# A minibinder for a Rogerhendrixvirus ribbon-helix-helix protein

A lone phenylalanine stands out from a strand near the C-terminus of our target, a ribbon-helix-helix DNA binding domain protein from Rogerhendrixvirus. We approach it with a 66-residue minibinder. Every structure and binding effect described here is computed, and none is measured.

Target sequence: MTQRGKTKPHSVRTTESMWLSAKRRADDEGVTMGHMITELMEGYARGLMDLPKTAAGKSTAKREPKHSVRTTDELWASASRRANSEGITMNDVVEGILGGYTRGLMNLPKVTKTFVATKAAS

Starting binder: DIIFIVIIRTEFSLYINGRPVVRAATLILILSRREFIRYIRRNLGGGSRQNRRDRRRAYRVLRAAQ

Co-folded model of the target and the binder:
Amino acid sequence: MTQRGKTKPHSVRTTESMWLSAKRRADDEGVTMGHMITELMEGYARGLMDLPKTAAGKSTAKREPKHSVRTTDELWASASRRANSEGITMNDVVEGILGGYTRGLMNLPKVTKTFVATKAAS
Amino acid sequence: DIIFIVIIRTEFSLYINGRPVVRAATLILILSRREFIRYIRRNLGGGSRQNRRDRRRAYRVLRAAQ
């Protein structure tokens, strides 16, 4: 995780509720918020997935604590190019990721491990 | 002789023309008791919630297979 180019903090605004809802799923899947956001942002930037349609992610509710998302400048710029073409801000992108991930509309690769003990035939 | 089987299934979600597509890959490890204990320590030792759950399940299987 930590060896691919320099990451820098990027400020985003989201409600505490939106952040914590996504964090609950991230904790359950054993990933950090930073990992989840950057993986899904890369998928968005590469055109592999679309954000869910949300009509008013930036409503009048102004309880928006700032959060920091660490990405490389290259990833942020790439996602920003797509966001600009869609007429949305990078804050909209991150909120779309949080909402989509919370709702199960956006997913990281899922790894499931099963353990079985059995007698060898001998 | 008791063997331990670890089945690792990875599901990938991709979009093709806006349509979600799910693909999966499966890896199967067949391990002795000693190798299974080593696997648990080396691969499930992290502090993540998923690793803790997997570690608990693995140890439960190990204990039940006396």
């Amino acid at each position: 995780m930590t060896q691919r180019g320099k990451t820098k903090p990027h400020s985003v605004r989201t409600t505490e509720s939106m952040w914590l809802s996504a964090k609950r799923r991230a904790d359950d899947e054993g990933v950090t918020m930073g990992h989840m956001i950057t993986e899904l942002m890369e998928g968005y930037a590469r055109g592999l997935m679309d954000l869910p349609k949300t009509a008013a992610g930036k409503s009048t509710a102004k309880r928006e604590p700032k959060h920091s998302v660490r990405t490389t400048d290259e990833l942020w710029a790439s996602a920003s190019r797509r966001a600009n073409s869609e007429g949305i801000t990078m804050n909209d992108v991150v909120e779309g990721i949080l909402g989509g991930y919370t709702r199960g509309l956006m997913n990281l690769p899922k790894v499931t491990k099963t353990f079985v003990a059995t007698k060898a035939a001998s | 002789d008791i063997i331990f089987i670890v089945i690792i299934r990875t599901e990938f979600s991709l979009y093709i023309n806006g349509r979600p597509v799910v693909r999966a890959a499966t890896l199967i490890l067949i391990l002795s008791r000693r190798e299974f204990i080593r696997y648990i320590r080396r691969n499930l030792g992290g502090g993540s919630r998923q690793n803790r759950r997997d570690r608990r399940r693995a140890y439960r299987v190990l204990r039940a297979a006396q």

That phenylalanine is the target's F115. The binder's first strand runs antiparallel to the target's, with backbone hydrogen bonds from K110 to A120. Binder residues V6, F36, L44, D54, R57, A58 and V61 surround the ring, and D54 forms a salt bridge with the target's K113.

Each design makes replacements in the reference, meaning the best binder so far, and is compared with it.

## I to V at position 7 and S to E at position 48

Following these replacements, predicted binding is essentially unaltered. In the binder's first strand, V7 keeps the backbone hydrogen bond that I7 makes with the target's T114, and both side chains are beta-branched and suit a strand. Position 48, in a binder loop, has no lasting target contact as serine or glutamate. The starting binder remains the reference.

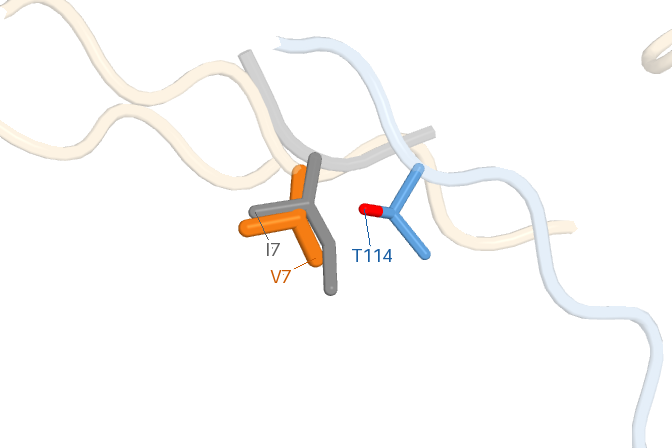
I to V at position 7 beside T114, with the old side chain in gray, the new one in orange and target residues in blue. Only one of the repeated predictions is pictured each time, with dashes for its possible hydrogen bonds; a bond that most other predictions lack is treated as absent in the text.

## I to V at position 3

Here the replacement keeps computed binding steady. Near the start of the binder strand, valine both hydrogen-bonds through its backbone to the target's T118 and rests against it, just as isoleucine does. The extra carbon seems dispensable, and the reference stands.

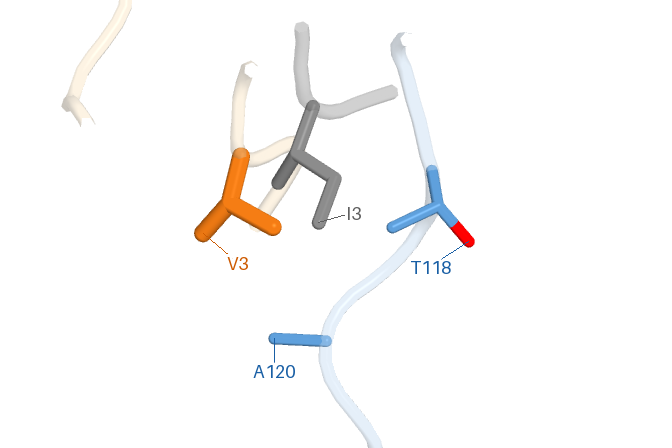
I to V at position 3, with the target's T118 and A120.

## S to F at position 13 and L to F at position 14

For the binder carrying both phenylalanines, predicted association is strongly favored over the reference. Both sit farther along the first strand. S13 lies against the target's N107, and F13 extends that contact to K110. L14 only grazes the target's L48, whereas F14 settles against it.

The larger rings plausibly bury more nonpolar surface, although this design cannot divide the credit between them. It becomes the reference, with both replacements carried forward.

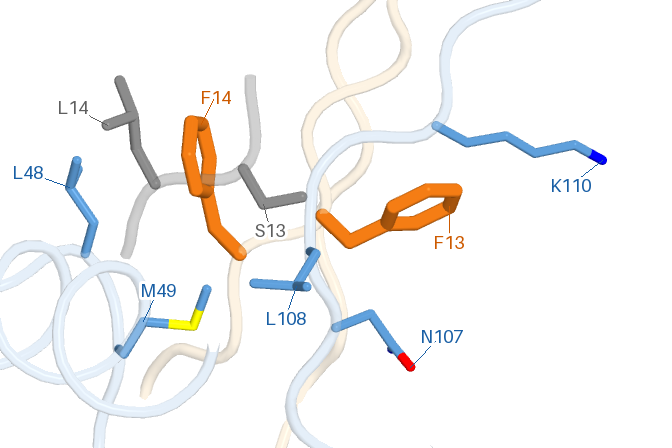
S to F at position 13 and L to F at position 14, among the target's L48, M49, N107 and K110.

## R to A at position 57

Grafting this replacement onto the reference leaves its modelled grip about the same. In the binder's second helix, alanine still touches the target's F115. This suggests that the part of arginine nearest the backbone supplies the useful contact and that its charge adds little. R57 stays.

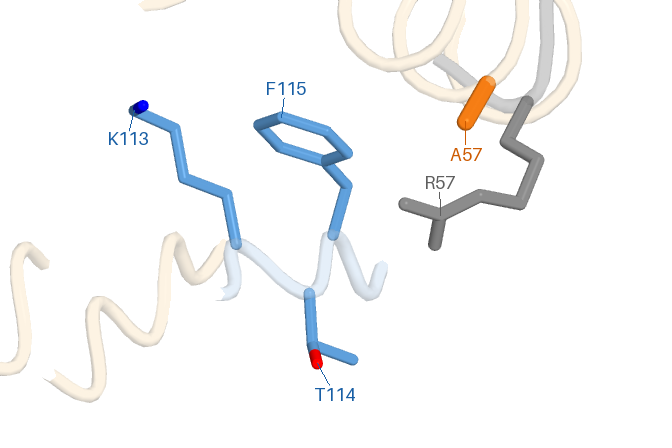
R to A at position 57, facing the target's K113, T114 and F115.

## R to H at position 9

The predicted binding outlook for this replacement is neutral. Binder position 9 pairs with the target's T112 through the backbone, a hydrogen bond that histidine makes just as arginine does. The side chain apparently matters little, and the reference is unchanged.

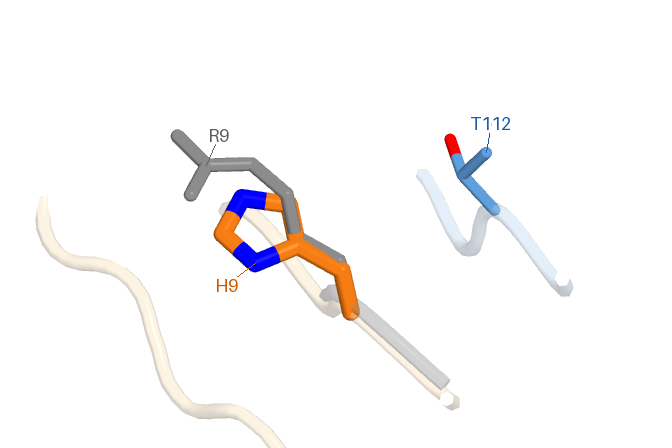
R to H at position 9, opposite the target's T112.

## L to I at position 44

Following this replacement, computed binding is much as before. From a binder loop, L44 reaches the target's K113 and F115, while isoleucine keeps only K113. With so many other residues around F115, one lost contact may be easy to absorb. The reference keeps leucine.

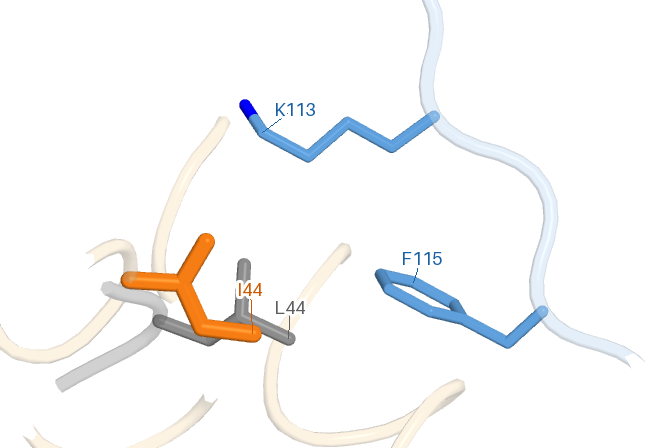
L to I at position 44, near the target's K113 and F115.

## F to I at position 4 and T to D at position 10

Here the pair lowers predicted binding sharply. In the reference, the binder's F4 lies against the target's A117 and T10 against V111. With the replacements, the complex cannot be modelled reliably, so there are no new contacts to read.

Aspartate is a poor strand former and would put a charge beside valine, while isoleucine offers less surface than phenylalanine. Either or both could be responsible, and neither is kept.

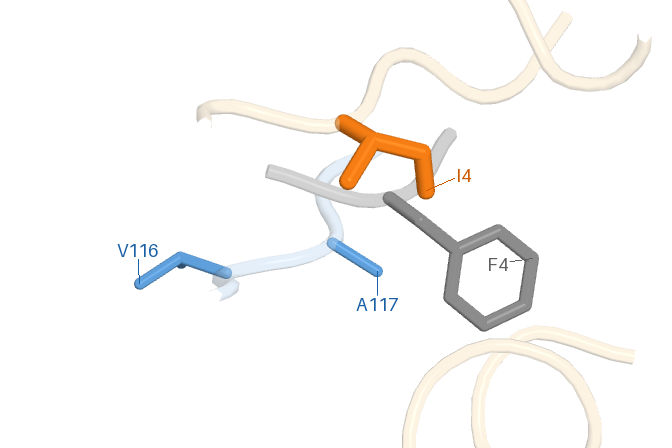
F to I at position 4, with the target's V116 and A117.

## I to F at position 3

For the binder with phenylalanine here, predicted association is on par with the reference. The backbone bond to the target's T118 survives, while the side chain's contact moves from T118 to A120. It looks like an even trade, and I3 stays.

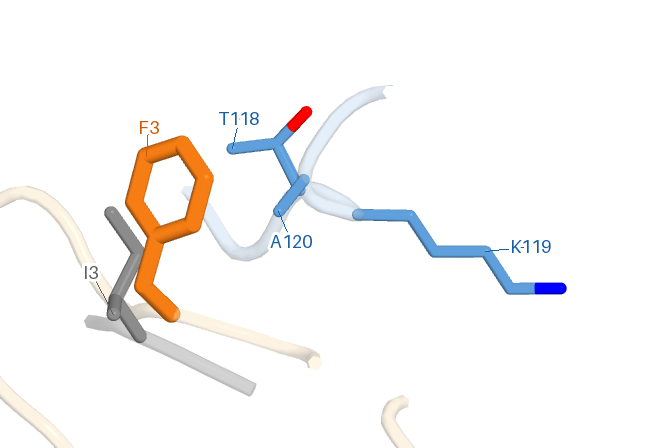
I to F at position 3, alongside the target's T118, K119 and A120.

## V to I at position 21

Grafting this replacement onto the reference improves its predicted grip. Position 21 lies in the binder's second strand, and neither side chain holds a contact with the target, so the interface does not explain the gain. Better packing within the binder is one possibility. I21 is carried forward in the new reference.

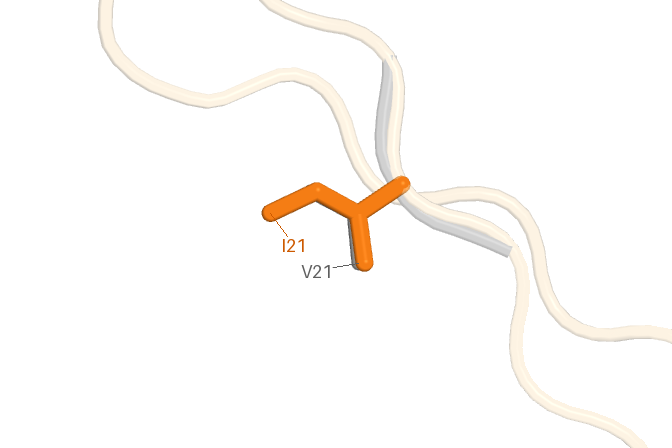
V to I at position 21, with no target residue near enough to be drawn.

## Y to M at position 15

The computed outlook for this replacement is strongly negative. In the binder's first strand, Y15 makes backbone hydrogen bonds with the target's L48 and D50 and leans against P52 and L105. Methionine retains only the bond to L48. In this pose, a flexible side chain may fail to brace the strand against the target's loops as the ring does. Tyrosine stays.

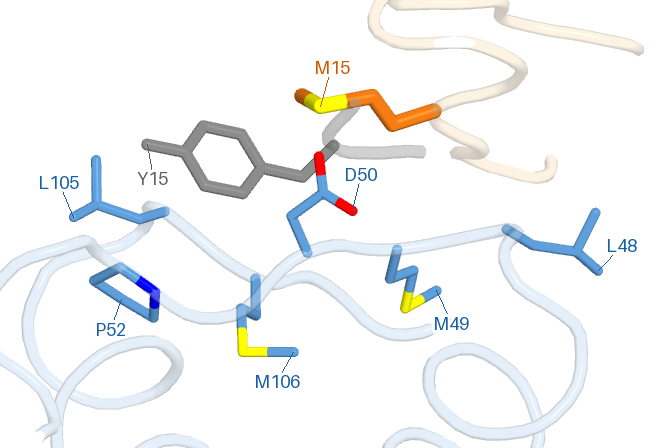
Y to M at position 15, among the target's L48, D50, P52 and L105.

## D to W at position 1

Following this replacement, predicted binding is greatly reduced. The binder's N-terminal residue keeps its backbone bond to the target's A120, and tryptophan even adds a contact with that alanine. The contacts therefore do not account for the loss, though a bulky ring may be awkward at the end of the paired strands. The replacement is dropped.

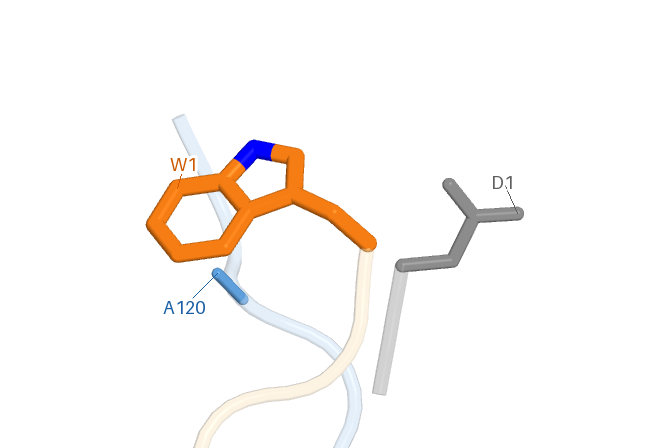
D to W at position 1, beside the target's A120.

## I to M at position 3

Here methionine keeps modelled binding steady. It preserves isoleucine's backbone bond and side-chain contact with the target's T118, and also reaches A120. Since valine, phenylalanine and methionine all match isoleucine, the shared backbone pairing probably matters more than side-chain shape. The reference is unchanged.

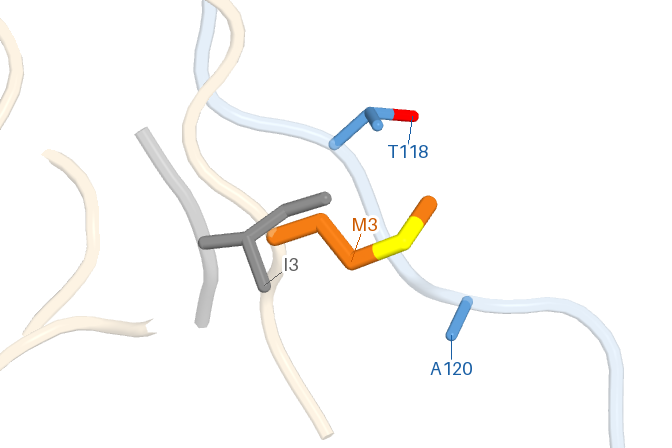
I to M at position 3, with the target's T118 and A120.

## R to H at position 49

For the binder carrying this histidine, predicted association is level with the reference. R49, in the binder's second helix, only brushes the target's D27 and D28, and histidine makes no persistent contact. The opposite charges seem too loosely associated to contribute much. R49 stays.

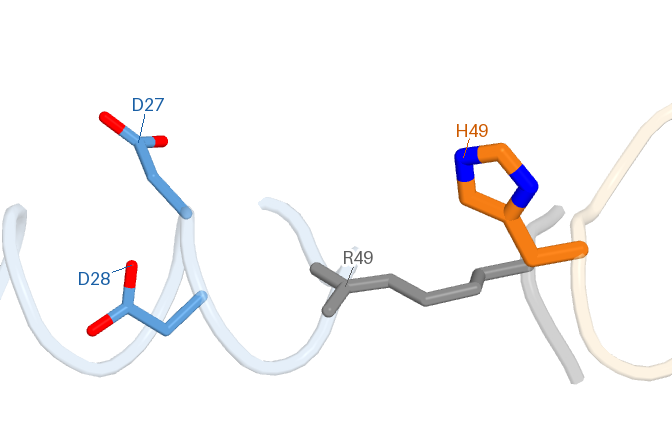
R to H at position 49, near the target's D27 and D28.

## F to S at position 13

Restoring the original serine improves the reference's predicted grip. Where the binder's F13 simply rests against the target's N107, S13 hydrogen-bonds to it, including a backbone-to-backbone bond.

The pose shifts as well. Binder T10 gains contact with the target's P109, and binder F12 with L40 and G43. Meanwhile, binder F14 leaves the target's L48, and binder Y15 gives up its backbone bonds to L48 and D50 and now pairs with L105.

The smaller residue may let the strand continue its pairing along the target. The result also suggests that F14 was the useful half of the earlier phenylalanine pair. This design, with S13, F14 and I21, becomes the reference.

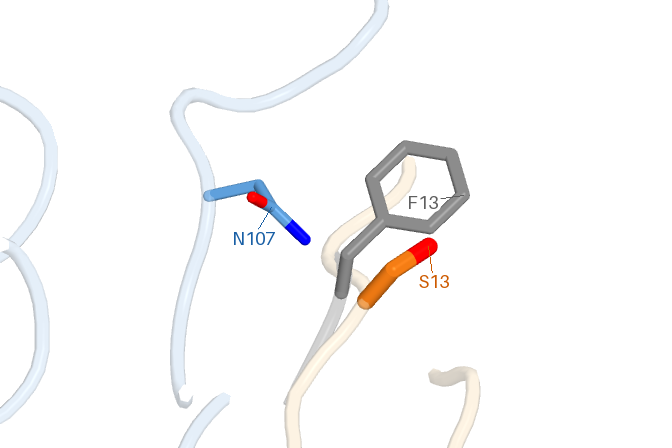
F to S at position 13 beside the target's N107, with the old binder laid onto the new pose.

## N to K at position 43

The predicted outlook for this replacement is neutral. N43, in the binder's first helix, has no regular partner on the target. Lysine brings a positive charge close to the target's R4, but any repulsion seems too weak to matter. The reference keeps asparagine.

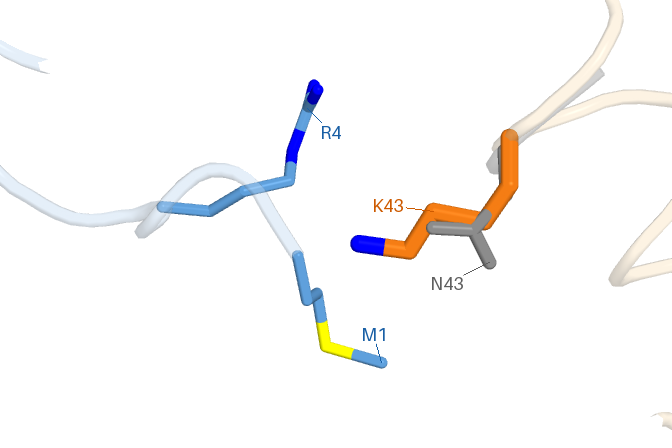
N to K at position 43, near the target's M1 and R4.

## I to S at position 2 and Y to L at position 15

Following these replacements, computed binding is about the same. The binder's I2 skims the target's A117, T118 and K119, and serine skims only the last two, while neighboring binder I3 picks up A120. L15 reproduces tyrosine's backbone bond and side-chain contact with the target's L105.

Methionine was costly at position 15 in the earlier pose, but the position now has a different job, for which leucine seems sufficient. The accompanying replacement makes that reading tentative. Neither is kept.

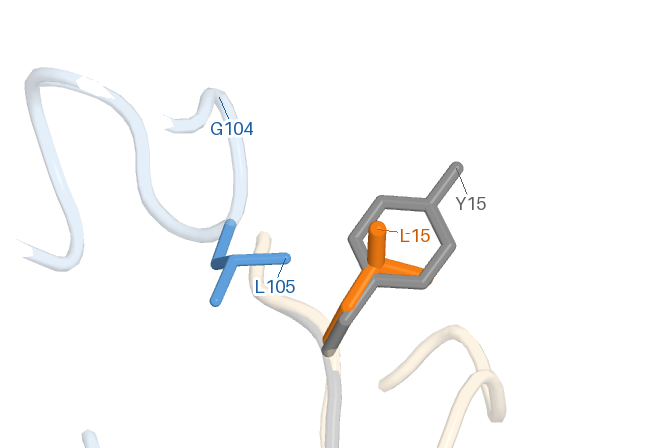
Y to L at position 15, with the target's G104 and L105.

## F to N at position 14

Here asparagine lowers predicted binding. The binder's F14 lies against the target's M49, D50 and M106. N14 still touches both methionines and hydrogen-bonds to the backbone of D50, but other contacts go. Binder F12 loses the target's L40, binder A25 loses L48, and binder S13 loses a hydrogen bond to N107.

A small polar amide is probably a poor substitute for a ring between methionines, and the surrounding interface appears to loosen with it. F14 stays.

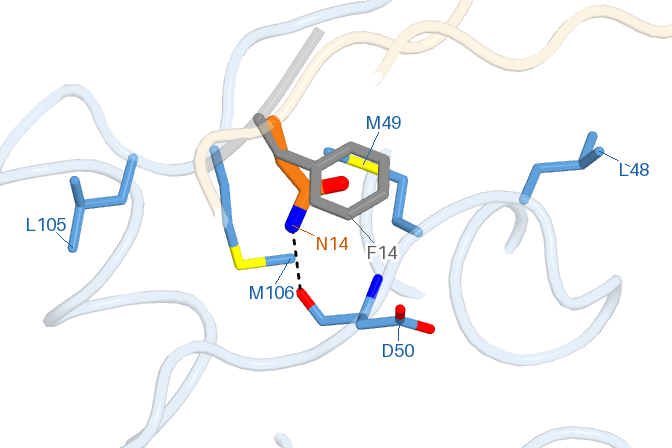
F to N at position 14, among the target's L48, M49, D50 and M106.

## I to Y at position 16

For the binder carrying this tyrosine, modelled association is comparable to the reference. Late in the binder's first strand, both residues lie against the target's D50. The ring and hydroxyl find no additional partner, which may be why nothing is gained. I16 is retained.

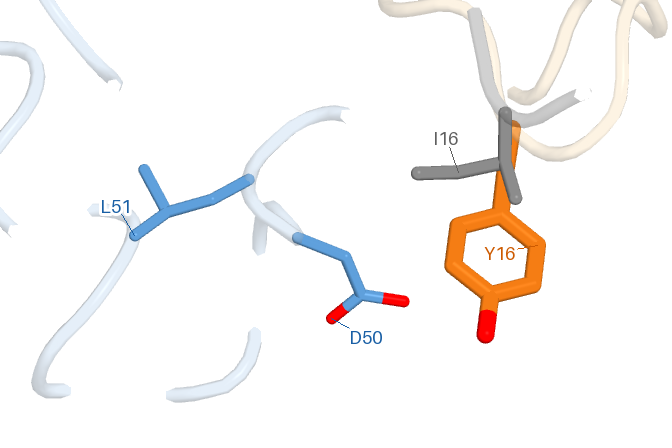
I to Y at position 16, beside the target's D50 and L51.

## D to S at position 1

Grafting serine onto the reference leaves its predicted grip unchanged, and the reference stands. The binder's backbone bond to the target's A120 persists. The negative charge thus appears dispensable, which points to bulk or hydrophobicity as the likelier problem with tryptophan.

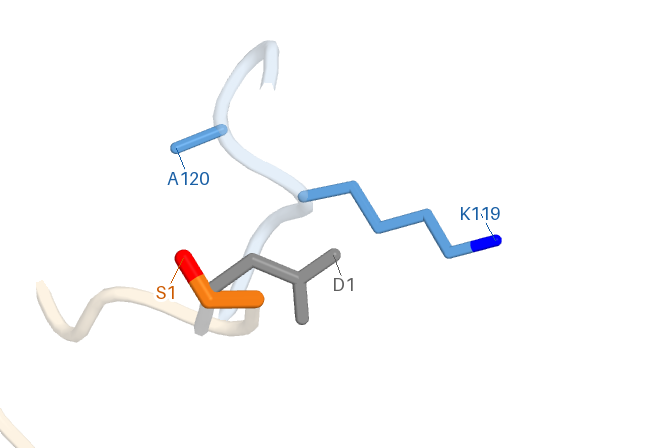
D to S at position 1, next to the target's K119 and A120.

## The resulting binder

The best design is the one made by restoring serine at position 13. It differs from the start by L to F at position 14 and V to I at position 21. Its predicted binding is far better than the starting binder's, and its interface is modelled with confidence.

Final binder: DIIFIVIIRTEFSFYINGRPIVRAATLILILSRREFIRYIRRNLGGGSRQNRRDRRRAYRVLRAAQ

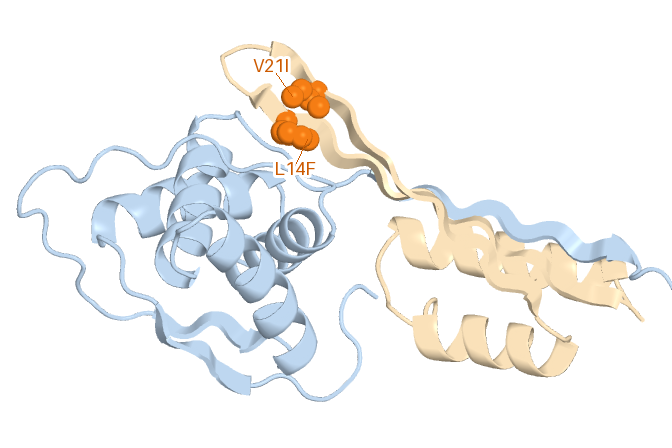
The whole final complex, with the target in pale blue, the binder in pale orange and side chains that differ from the start as orange spheres.

## What this target wants from a binder

The predictions favor a long strand whose odd-numbered positions, 1 through 15, pair by backbone with the target from A120 back to L105. Several accept other side chains, notably 3, 7 and 9. Small polar residues suit the terminus at position 1, and serine is preferred over phenylalanine at 13.

Side chains cover two target patches. F115 is enclosed by binder V6, F36, L44, A58, V61 and their neighbors, with binder D54 bridging to the target's K113. At the other patch, binder F12 meets the target's L40, G43, L48, M49 and P109, and binder F14 lies against M49 and M106. Phenylalanine is the favored choice at 14, while 12 was never varied. Nearby, binder R23 forms a salt bridge with the target's D50. Tyrosine, or apparently leucine, serves at position 15, and isoleucine is favored at 21 despite making no steady target contact.

The predictions argue against tryptophan at position 1, asparagine at 14, methionine at 15 (tried only in the earlier pose), and the combination of isoleucine at 4 with aspartate at 10.